# An antibody Fv against a Nostoc DUF4351 protein

The starting design was an antibody Fv set against a DUF4351 domain-containing protein from an unclassified Nostoc. All structures and binding effects described here were predicted by computation, and none was measured in a laboratory.

Target sequence: MKHPLSNVHYNYYDEKIGLHQGIQQGIQQGMQRQLVRLLQRRFGEIPQELVVRLEGESVEKLESLMDTAIAVNSLDEFLQSYN

Starting design: VH: QVQLQQSDAELVKPGASVKISCKASGYSITKDILHWVKQKPEQGLEWIGYILLSWDLIKYNEKFKGKATLTADKSSSTAYMQLNSLTSEDSAVYFCKMSGGHYWGQGTTLTVSS VL: DIVMTQSQKFMSTSLGNRVSVTCKASQNIYESLAWFQQKPGQSPKTLIYSADVRNSGVPDRFTGSGSGTDFTLTINNVQSEDLAEYFCQQYNSDPYTFGGGTKLEIK

Folding the sequences together gives this model.
């Protein structure tokens, strides 16, 4: 949870920046969950280390990894391409 | 035909160590996660840990750190679990399992008896 | 640790009936849930993974449902060969944990 920038000087622009950051985090989190779901449905269990690493990836990287997850034939292939 | 063939039942004394093997045929152990699971009638199933050769990852349930050691030999497609400092609480059936193909070994019964 | 609870340890039913085995997680596990069947003297067999994906070779009468914390394995048209113990397992978080099992008796 992020703290407000300043309670004394909070204004409209600070609120709008916070809203945009929250939306971007939500998009990233949603994409990460869908990728994890796809991998699990195709390959079963995936390592927790992969789940954690995906939490740190950009939206752009997650989009690319989604394409990879559709294309590969095993968890091994996905993990090799991820490195 | 995919099979996970485990080593034979073991009868050992307290304080000893044992190494249980799990050989995959028709499927490579490099393809996905290989788990080890302990089963006791009264306590049910417990996850021991896994080995994931793609990322050189070995993970242990904290309960089994120091008790179990997981290794594998890619060339023979065989995973191993060594259990140390055995006590009667280690008497159980131990299974290996491949995640992606959902293959289970037949189980290895370990009996620790004085 | 995530506790997996199967509240019914024993269930009894008749051939052809529908039975539901439940499993509750102590926290959100999304869809990271598997169901196993184990017959006496045998190793477990994976029935369902990802909460609702049927494993290859598993009859259509086995279905999984749920997400988050509440999960159900439904067996339709129960057959005599369904005499077994059924376990759920979560694989969302380390350590992976199993439910205590539900023994199905068929009369």
């Amino acid at each position: 949870m992020k703290h407000p920038l300043s309670n004394v000087h909070y204004n409209y622009y600070d609120e709008k920046i916070g809203l945009h950051q929250g939306i971007q985090q939500g998009i990233q989190q949603g994409m990460q969950r869908q990728l994890v779901r796809l991998l699990q449905r195709r390959f079963g269990e995936i390592p927790q280390e992969l789940v954690v690493r995906l939490e740190g990836e950009s939206v752009e990287k997650l989009e690319s990894l989604m394409d990879t997850a559709i294309a590969v034939n095993s968890l091994d292939e996905f993990l090799q391409s991820y490195n | 035909q995919v099979q996970l063939q485990q080593s034979d039942a073991e009868l050992v004394k307290p304080g000893a160590s044992v190494k249980i093997s799990c050989k995959a045929s028709g499927y490579s152990i490099t393809k996905d996660i290989l788990h080890w699971v302990k089963q006791k009638p009264e306590q049910g199933l417990e996850w021991i840990g896994y080995i994931l050769l793609s990322w050189d990852l070995i993970k242990y349930n904290e309960k089994f750190k120091g008790k179990a050691t997981l290794t594998a030999d890619k060339s023979s497609s065989t995973a191993y679990m060594q259990l140390n400092s055995l006590t009667s609480e280690d008497s159980a059936v131990y299974f290996c399992k491949m995640s992606g193909g959902h293959y289970w070994g037949q189980g290895t019964t370990l009996t620790v008896s004085s | 640790d995530i506790v997996m609870t199967q509240s019914q340890k024993f269930m009894s039913t008749s051939l052809g009936n529908r039975v539901s085995v439940t499993c509750k997680a102590s926290q959100n596990i999304y869809e990271s849930l598997a169901w196993f069947q184990q017959k006496p003297g045998q190793s477990p067999k994976t029935l369902i993974y990802s909460a609702d994906v049927r494993n290859s070779g598993v009859p259509d009468r086995f279905t999984g449902s749920g997400s988050g914390t509440d999960f159900t394995l439904t067996i339709n048209n129960v057959q005599s060969e369904d005499l077994a113990e059924y376990f759920c397992q979560q694989y969302n978080s380390d350590p992976y944990t199993f439910g205590g099992g539900t023994k199905l008796e068929i009369k």

Heavy-chain residues carry the prefix H:, light-chain residues L:, and target residues no prefix. Numbering is sequential along each chain and follows no antibody scheme.

The Fv sat across a target loop, G44 to P47, and the neighbouring helices. In that loop, E45 formed a salt bridge with H:K97 and hydrogen bonds with H:H35 and H:S99. CDR-H2 laid H:L52 and H:W55 against a hydrophobic patch around L79, while H:Y50 and H:K59 engaged E49. On the other side, the light chain met R33, Q40 and R41, with L:D52 pairing its charge with R41.

## 1. H:I33P and L:N55Q

In silico, H:I33P with L:N55Q lowered affinity sharply, and the complex could not be modelled reliably. H:I33 had rested against E45, I46, P47 and L75, whereas L:N55 had no lasting target contact. Proline may have distorted CDR-H1 or covered less of that surface, though the mutations were not separated.

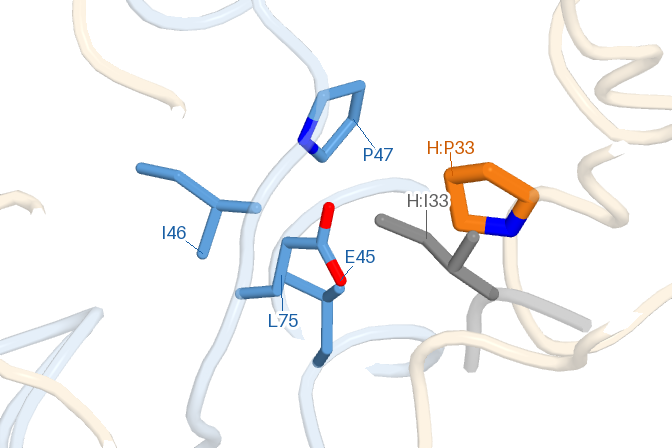
H:I33P beside E45, I46, P47 and L75, with the old side chain in gray, the new in orange and target residues in blue. In every panel, a dashed line is a polar contact in that particular model; some don't hold up in repeat predictions, and the text doesn't count them.

## 2. L:L33V and L:Y91T

Under L:L33V and L:Y91T, the interface was predicted to become stronger, and both were carried forward. Neither residue at L:33 held a contact with the target. The threonine at L:91 kept the tyrosine's contact with E45 but gave up Q40.

Elsewhere, H:K31 reached S74, H:L57 met P47 and H:S99 bonded to the E45 backbone, while H:W55 lost its hydrogen bond to the L79 backbone. Smaller side chains may have let the loop settle differently, but neither mutation can be credited alone.

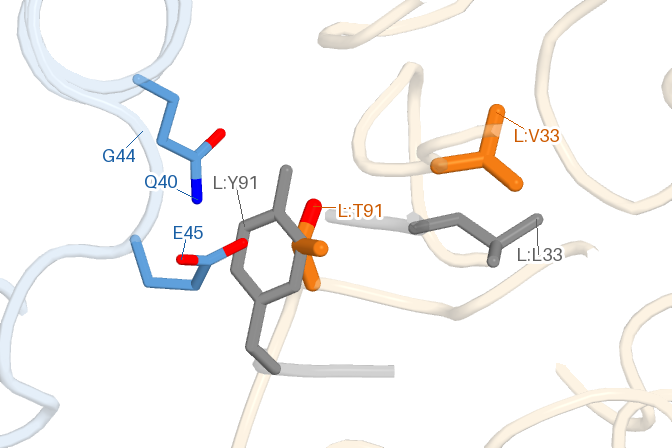
L:Y91T and L:L33V, shown with Q40, G44 and E45.

## 3. L:D94S

For the L:D94S variant, expected binding was much weaker than that of the best design so far, with no dependable binding geometry. The aspartate in CDR-L3 had only grazed Q48, so its contacts do not explain a loss this large.

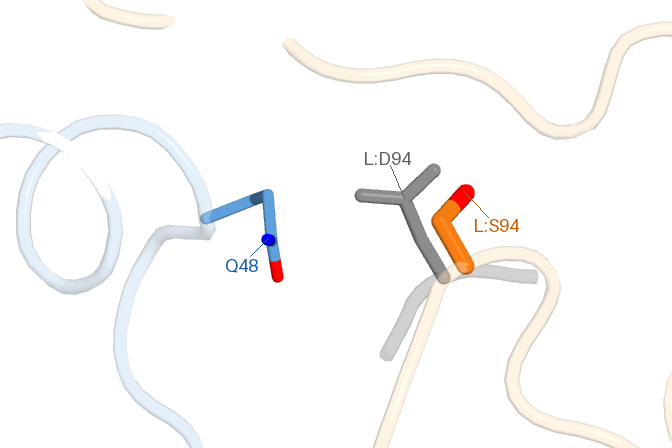
L:D94S near Q48, laid onto the earlier design's pose.

## 4. H:K31E

As long as H:K31E was included, this design was predicted to underperform badly, and its placement became uncertain. H:K31 had touched S74 and made a backbone-to-backbone hydrogen bond with D76. Glutamate can make the same backbone bond, but its negative charge may have been unwelcome near D76 in this design.

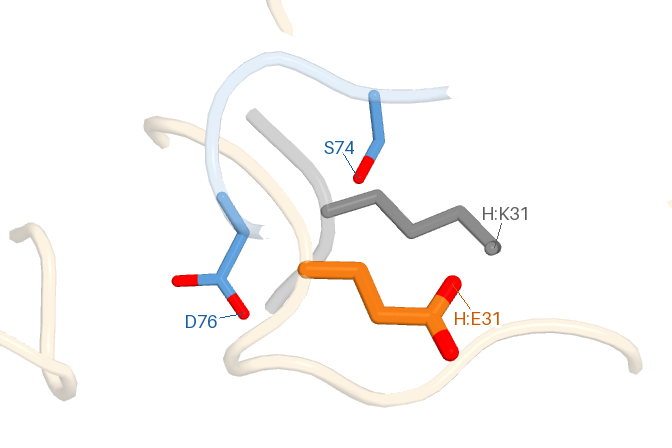
H:K31E beside S74 and D76.

## 5. H:K59N and H:S99H

With H:K59N and H:S99H, the model suggested far less avid binding and offered no trustworthy complex. H:K59 had formed a salt bridge with E49, which neutral asparagine cannot supply. H:S99 had hydrogen-bonded to E45 and to the backbone of F43 and E45, where a histidine ring might fit poorly. Either change could have been responsible.

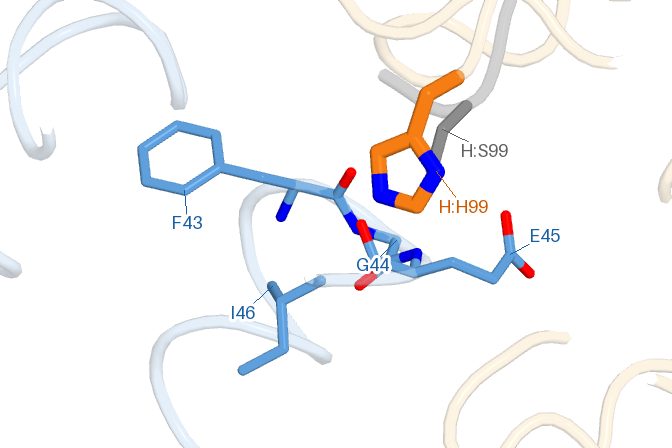
H:S99H with F43, G44, E45 and I46, laid onto the earlier design's pose.

## 6. L:S32K

In silico, L:S32K reduced affinity greatly and left the binding mode unresolved. The serine in CDR-L1 had hydrogen-bonded to Q40. Lysine was probably too long to reproduce that bond, and it brought positive charge toward a helix already rich in arginine.

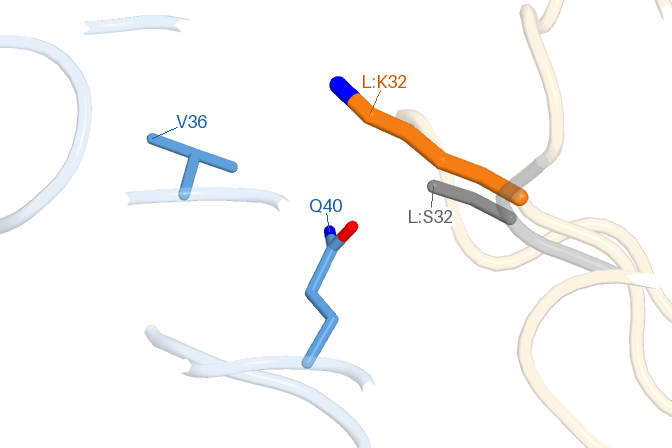
L:S32K near V36 and Q40, laid onto the earlier design's pose.

## 7. H:L57I and L:S50N

Under H:L57I and L:S50N, the predicted interface became much weaker, with no credible arrangement of the partners. H:L57 had lain against P47 and E49, while L:S50 had touched R41 and bonded to the backbone of Q40 and R41. Both replacements were chemically modest, so shape may have mattered at one or both sites.

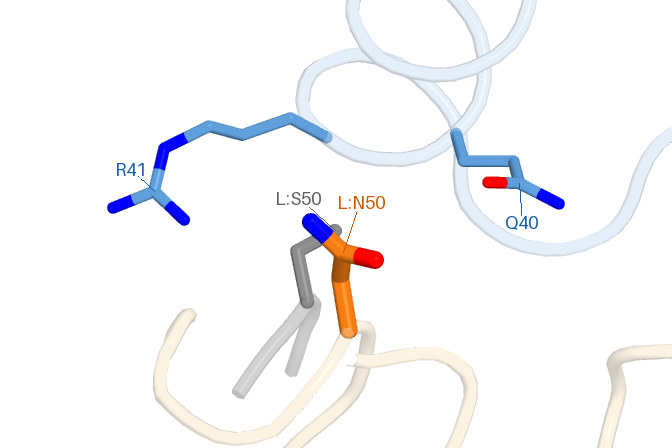
L:S50N beside Q40 and R41.

## 8. H:S99L and H:G100L

For the variant with H:S99L and H:G100L, binding was expected to be far weaker, and the Fv could not be placed with confidence. Both original residues had hydrogen-bonded to the F43 backbone, and the serine also to E45. The leucines removed a hydroxyl and added bulk, plausibly crowding a close approach between CDR-H3 and the target's main chain.

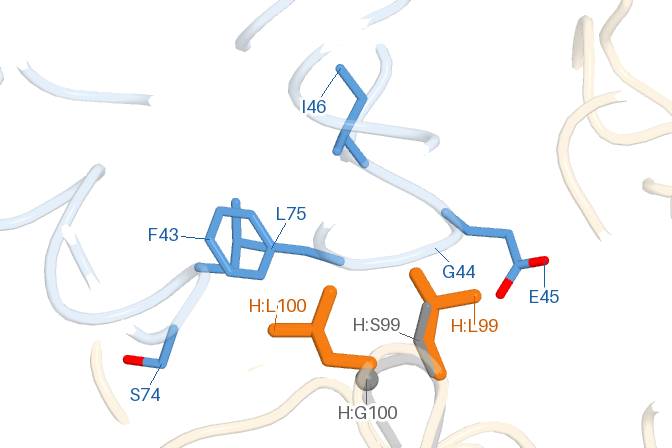
H:S99L and H:G100L with F43 to I46, S74 and L75, laid onto the earlier design's pose.

## 9. H:G100Y and L:S50T

Carrying H:G100Y and L:S50T, the binder was predicted to fall far behind the best design so far. The tyrosine lay against F43 and S74 but lacked glycine's backbone bond to F43. The threonine touched Q40 and R41, keeping the bond to the Q40 backbone and losing that to R41.

H:K31, H:D32 and H:S54 also lost side-on contact with S74, L75 and D76, respectively. The added bulk may have pushed the heavy chain away from that segment.

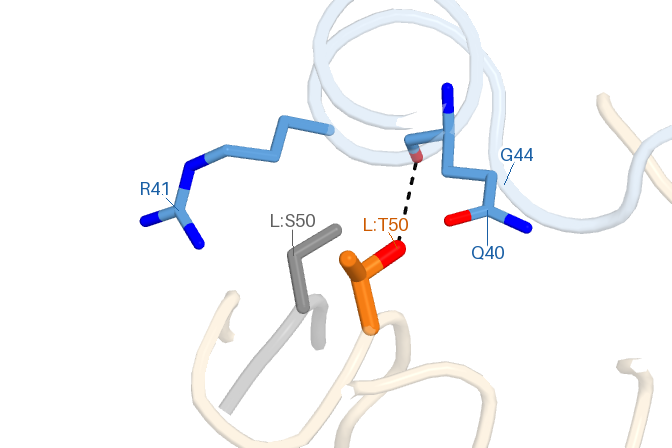
L:S50T with Q40, R41 and G44.

## 10. H:K31E and L:T91Y

With H:K31E and L:T91Y, the binder seemed likely to bind much less avidly, and no reliable complex emerged. The mutations replaced the lysine beside S74 and D76 and restored the original tyrosine where threonine had touched E45. Because H:K31E alone had fared as poorly, the result said little about the tyrosine.

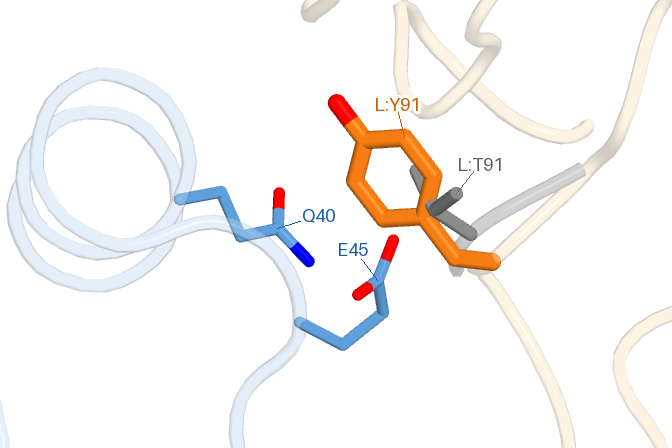
L:T91Y near Q40 and E45, laid onto the earlier design's pose.

## 11. H:S99R and L:Y49F

In silico, H:S99R with L:Y49F lowered affinity. The arginine only brushed F43 and N73, losing the serine's hydrogen bonds without forming a salt bridge to E45. Phenylalanine at framework position L:49 stayed against R41, as tyrosine had. H:D32 also left L75, and H:L57 left P47. The arginine was the likelier cause, since an opposite charge offers little if it cannot be positioned to pair.

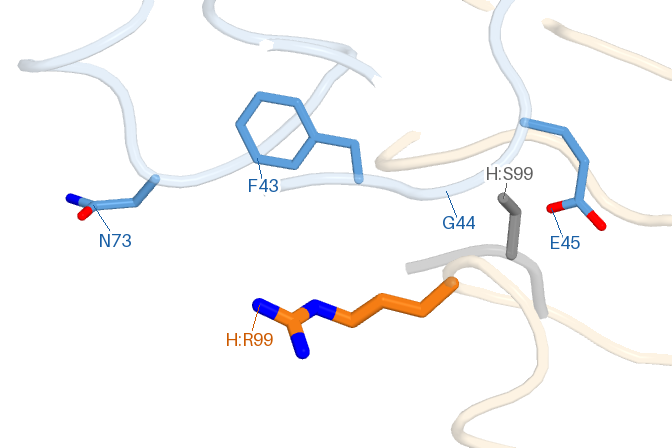
H:S99R with F43, G44, E45 and N73.

## 12. H:H35L and H:S99Y

Under H:H35L and H:S99Y, the interface was computed to be far weaker, and its geometry was left in doubt. Both original side chains had hydrogen-bonded to E45. Leucine cannot do so, and tyrosine holds its hydroxyl much farther out than serine, so the target's carboxylate probably lost polar support.

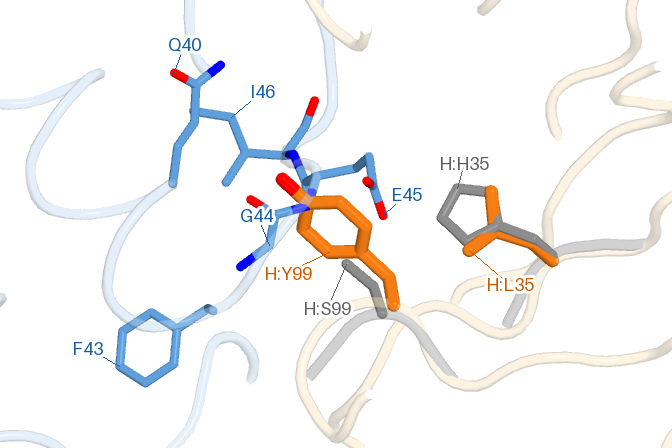
H:S99Y and H:H35L with Q40 and F43 to I46, laid onto the earlier design's pose.

## 13. H:I33D

For the H:I33D variant, expected binding was weaker than that of the best design so far. In that design the isoleucine touched E45 and I46, whereas aspartate met only P47. H:H35 lost its hold on E45, and H:W55 slipped off E49.

H:Y50 gained a hydrogen bond to E49 and L:Y96 one to the Q48 backbone, but L:D94 came close to the like-charged E49. A carboxylate probably suited neither the nonpolar surface here nor the nearby E45.

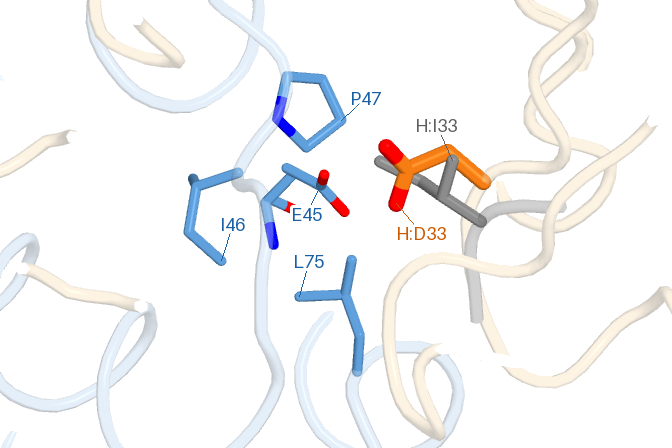
H:I33D beside E45, I46, P47 and L75.

## 14. H:S99A and L:D52A

Once H:S99A and L:D52A were included, the binder was predicted to underperform severely, with no well-defined docking. The alanines removed the hydroxyl that had bonded to the E45 loop and the carboxylate that had paired with R41. Neither added bulk, which pointed to lost polar interactions, though their shares remained unknown.

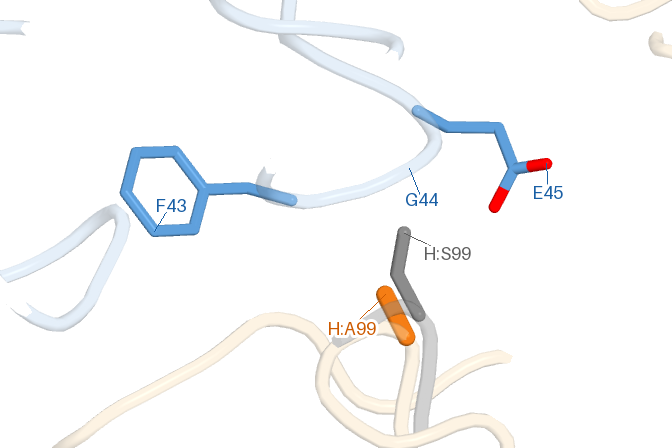
H:S99A with F43, G44 and E45, laid onto the earlier design's pose.

## 15. H:I33M

With H:I33M, the model suggested more avid binding, and the mutation was carried forward. Methionine kept the contacts with E45 and I46 and reached P47 and L75, which isoleucine had touched in the starting design but no longer did. Its longer, flexible, nonpolar side chain apparently filled this space well enough to outweigh the loss of the bond from H:S99 to the E45 backbone.

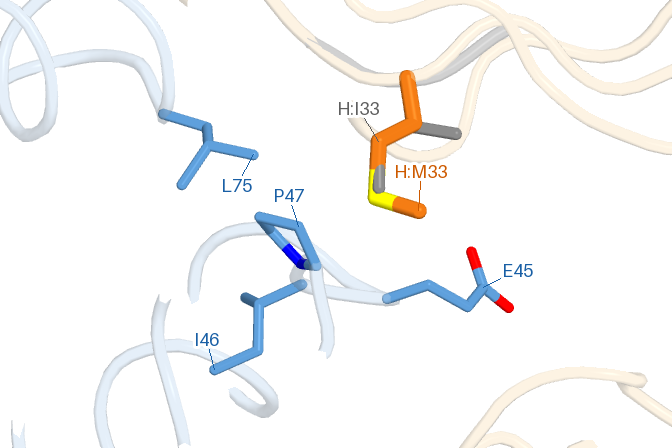
H:I33M beside E45, I46, P47 and L75.

## 16. H:K31E and L:Y49W

In silico, H:K31E with L:Y49W left affinity about unchanged, and neither was kept. The glutamate retained the backbone bond to D76 but lost S74, and H:D32 lost L75. Tryptophan stayed against R41 and added hydrogen bonding to the backbone of Q40 and R41.

The earlier cost of H:K31E therefore seemed to depend on context. The tryptophan may have offset it, or H:M33, now present, may have made the design more tolerant.

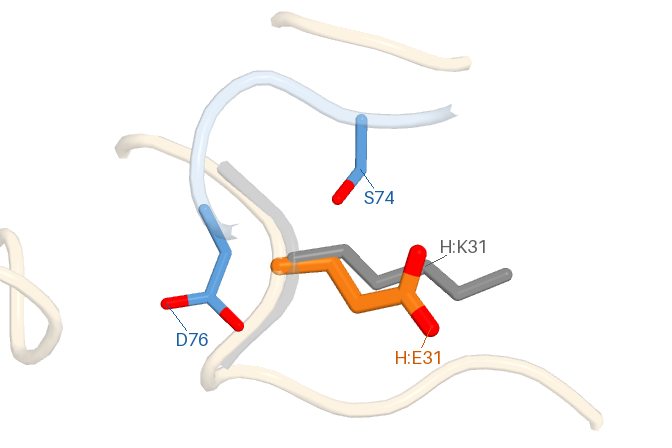
H:K31E with S74 and D76.

## 17. L:S93N and L:Y96R

Under L:S93N and L:Y96R, the predicted interface became stronger, and both were carried forward. Asparagine, like serine, barely reached Q48. Arginine preserved the tyrosine's hydrogen bond to the I46 backbone and turned a simple contact with E45 into a salt bridge.

L:D94 gained a backbone hydrogen bond with Q48, while H:S99 gave up its bond to E45. The new charge pair was the most plausible source of the gain, although it was never tested alone.

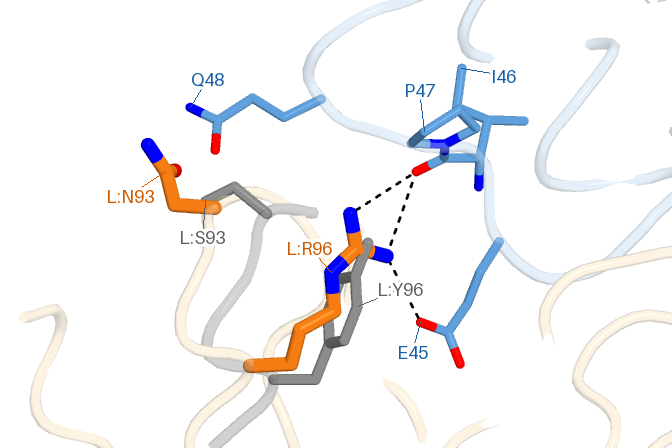
L:Y96R and L:S93N with E45, I46, P47 and Q48.

## 18. H:L57Y and L:N93G

For the variant with H:L57Y and L:N93G, expected binding was on par with that of the best design so far, which was retained. Tyrosine stayed against E49 and hydrogen-bonded to it but lost leucine's contact with P47. Glycine remained at the fringe of Q48, and H:H35 sat less snugly against E45. The gains and losses appeared to cancel.

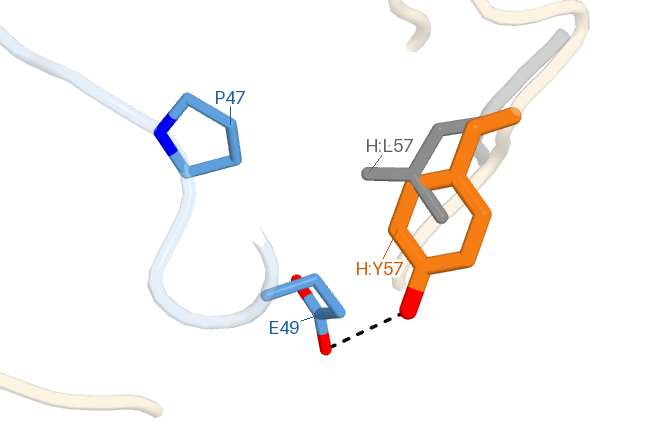
H:L57Y beside P47 and E49.

## What the target wants from a binder

The best design overall was variant 17, which carried H:I33M, L:L33V, L:Y91T, L:S93N and L:Y96R. It was predicted to bind far better than the starting design, and its interface was modelled with confidence.

Final design: VH: QVQLQQSDAELVKPGASVKISCKASGYSITKDMLHWVKQKPEQGLEWIGYILLSWDLIKYNEKFKGKATLTADKSSSTAYMQLNSLTSEDSAVYFCKMSGGHYWGQGTTLTVSS VL: DIVMTQSQKFMSTSLGNRVSVTCKASQNIYESVAWFQQKPGQSPKTLIYSADVRNSGVPDRFTGSGSGTDFTLTINNVQSEDLAEYFCQQTNNDPRTFGGGTKLEIK

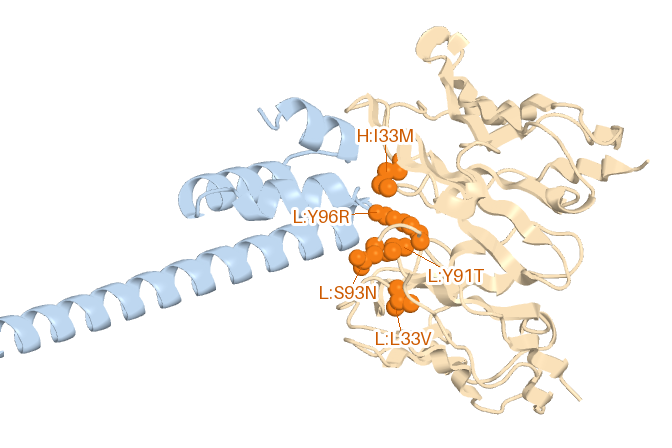
The whole final complex, with the target in pale blue, the binder in pale orange and side chains that differ from the start as orange spheres.

The predictions favored surrounding E45 with positive and polar partners: salt bridges from H:K97 and L:R96, a hydrogen bond from H:H35, and the compact L:T91 alongside. The neighbouring surface of I46, P47 and L75 suited a flexible hydrophobic residue at H:33, where methionine outdid isoleucine and aspartate fell short of it.

On one flank, the favored design kept H:L52 and H:W55 against L79, H:K31 and H:S54 hydrogen-bonded to D76, and H:Y50 and H:K59 engaged with E49. On the other, it met the arginines with acids, L:E31 at R37 and L:D52 at R41, and with the aromatic L:Y30 and L:Y49. Small hydroxyl side chains at L:32 and L:50 served Q40.

The predictions argued against lysine at L:32 and serine at L:94, and made glutamate at H:31 a risk. They also favored leaving H:S99, H:G100 and L:S50 as they were: every variant altering them lost ground, although each carried a second mutation. Extra bulk close to the target's backbone and the removal of partners for its charged residues were the changes to avoid.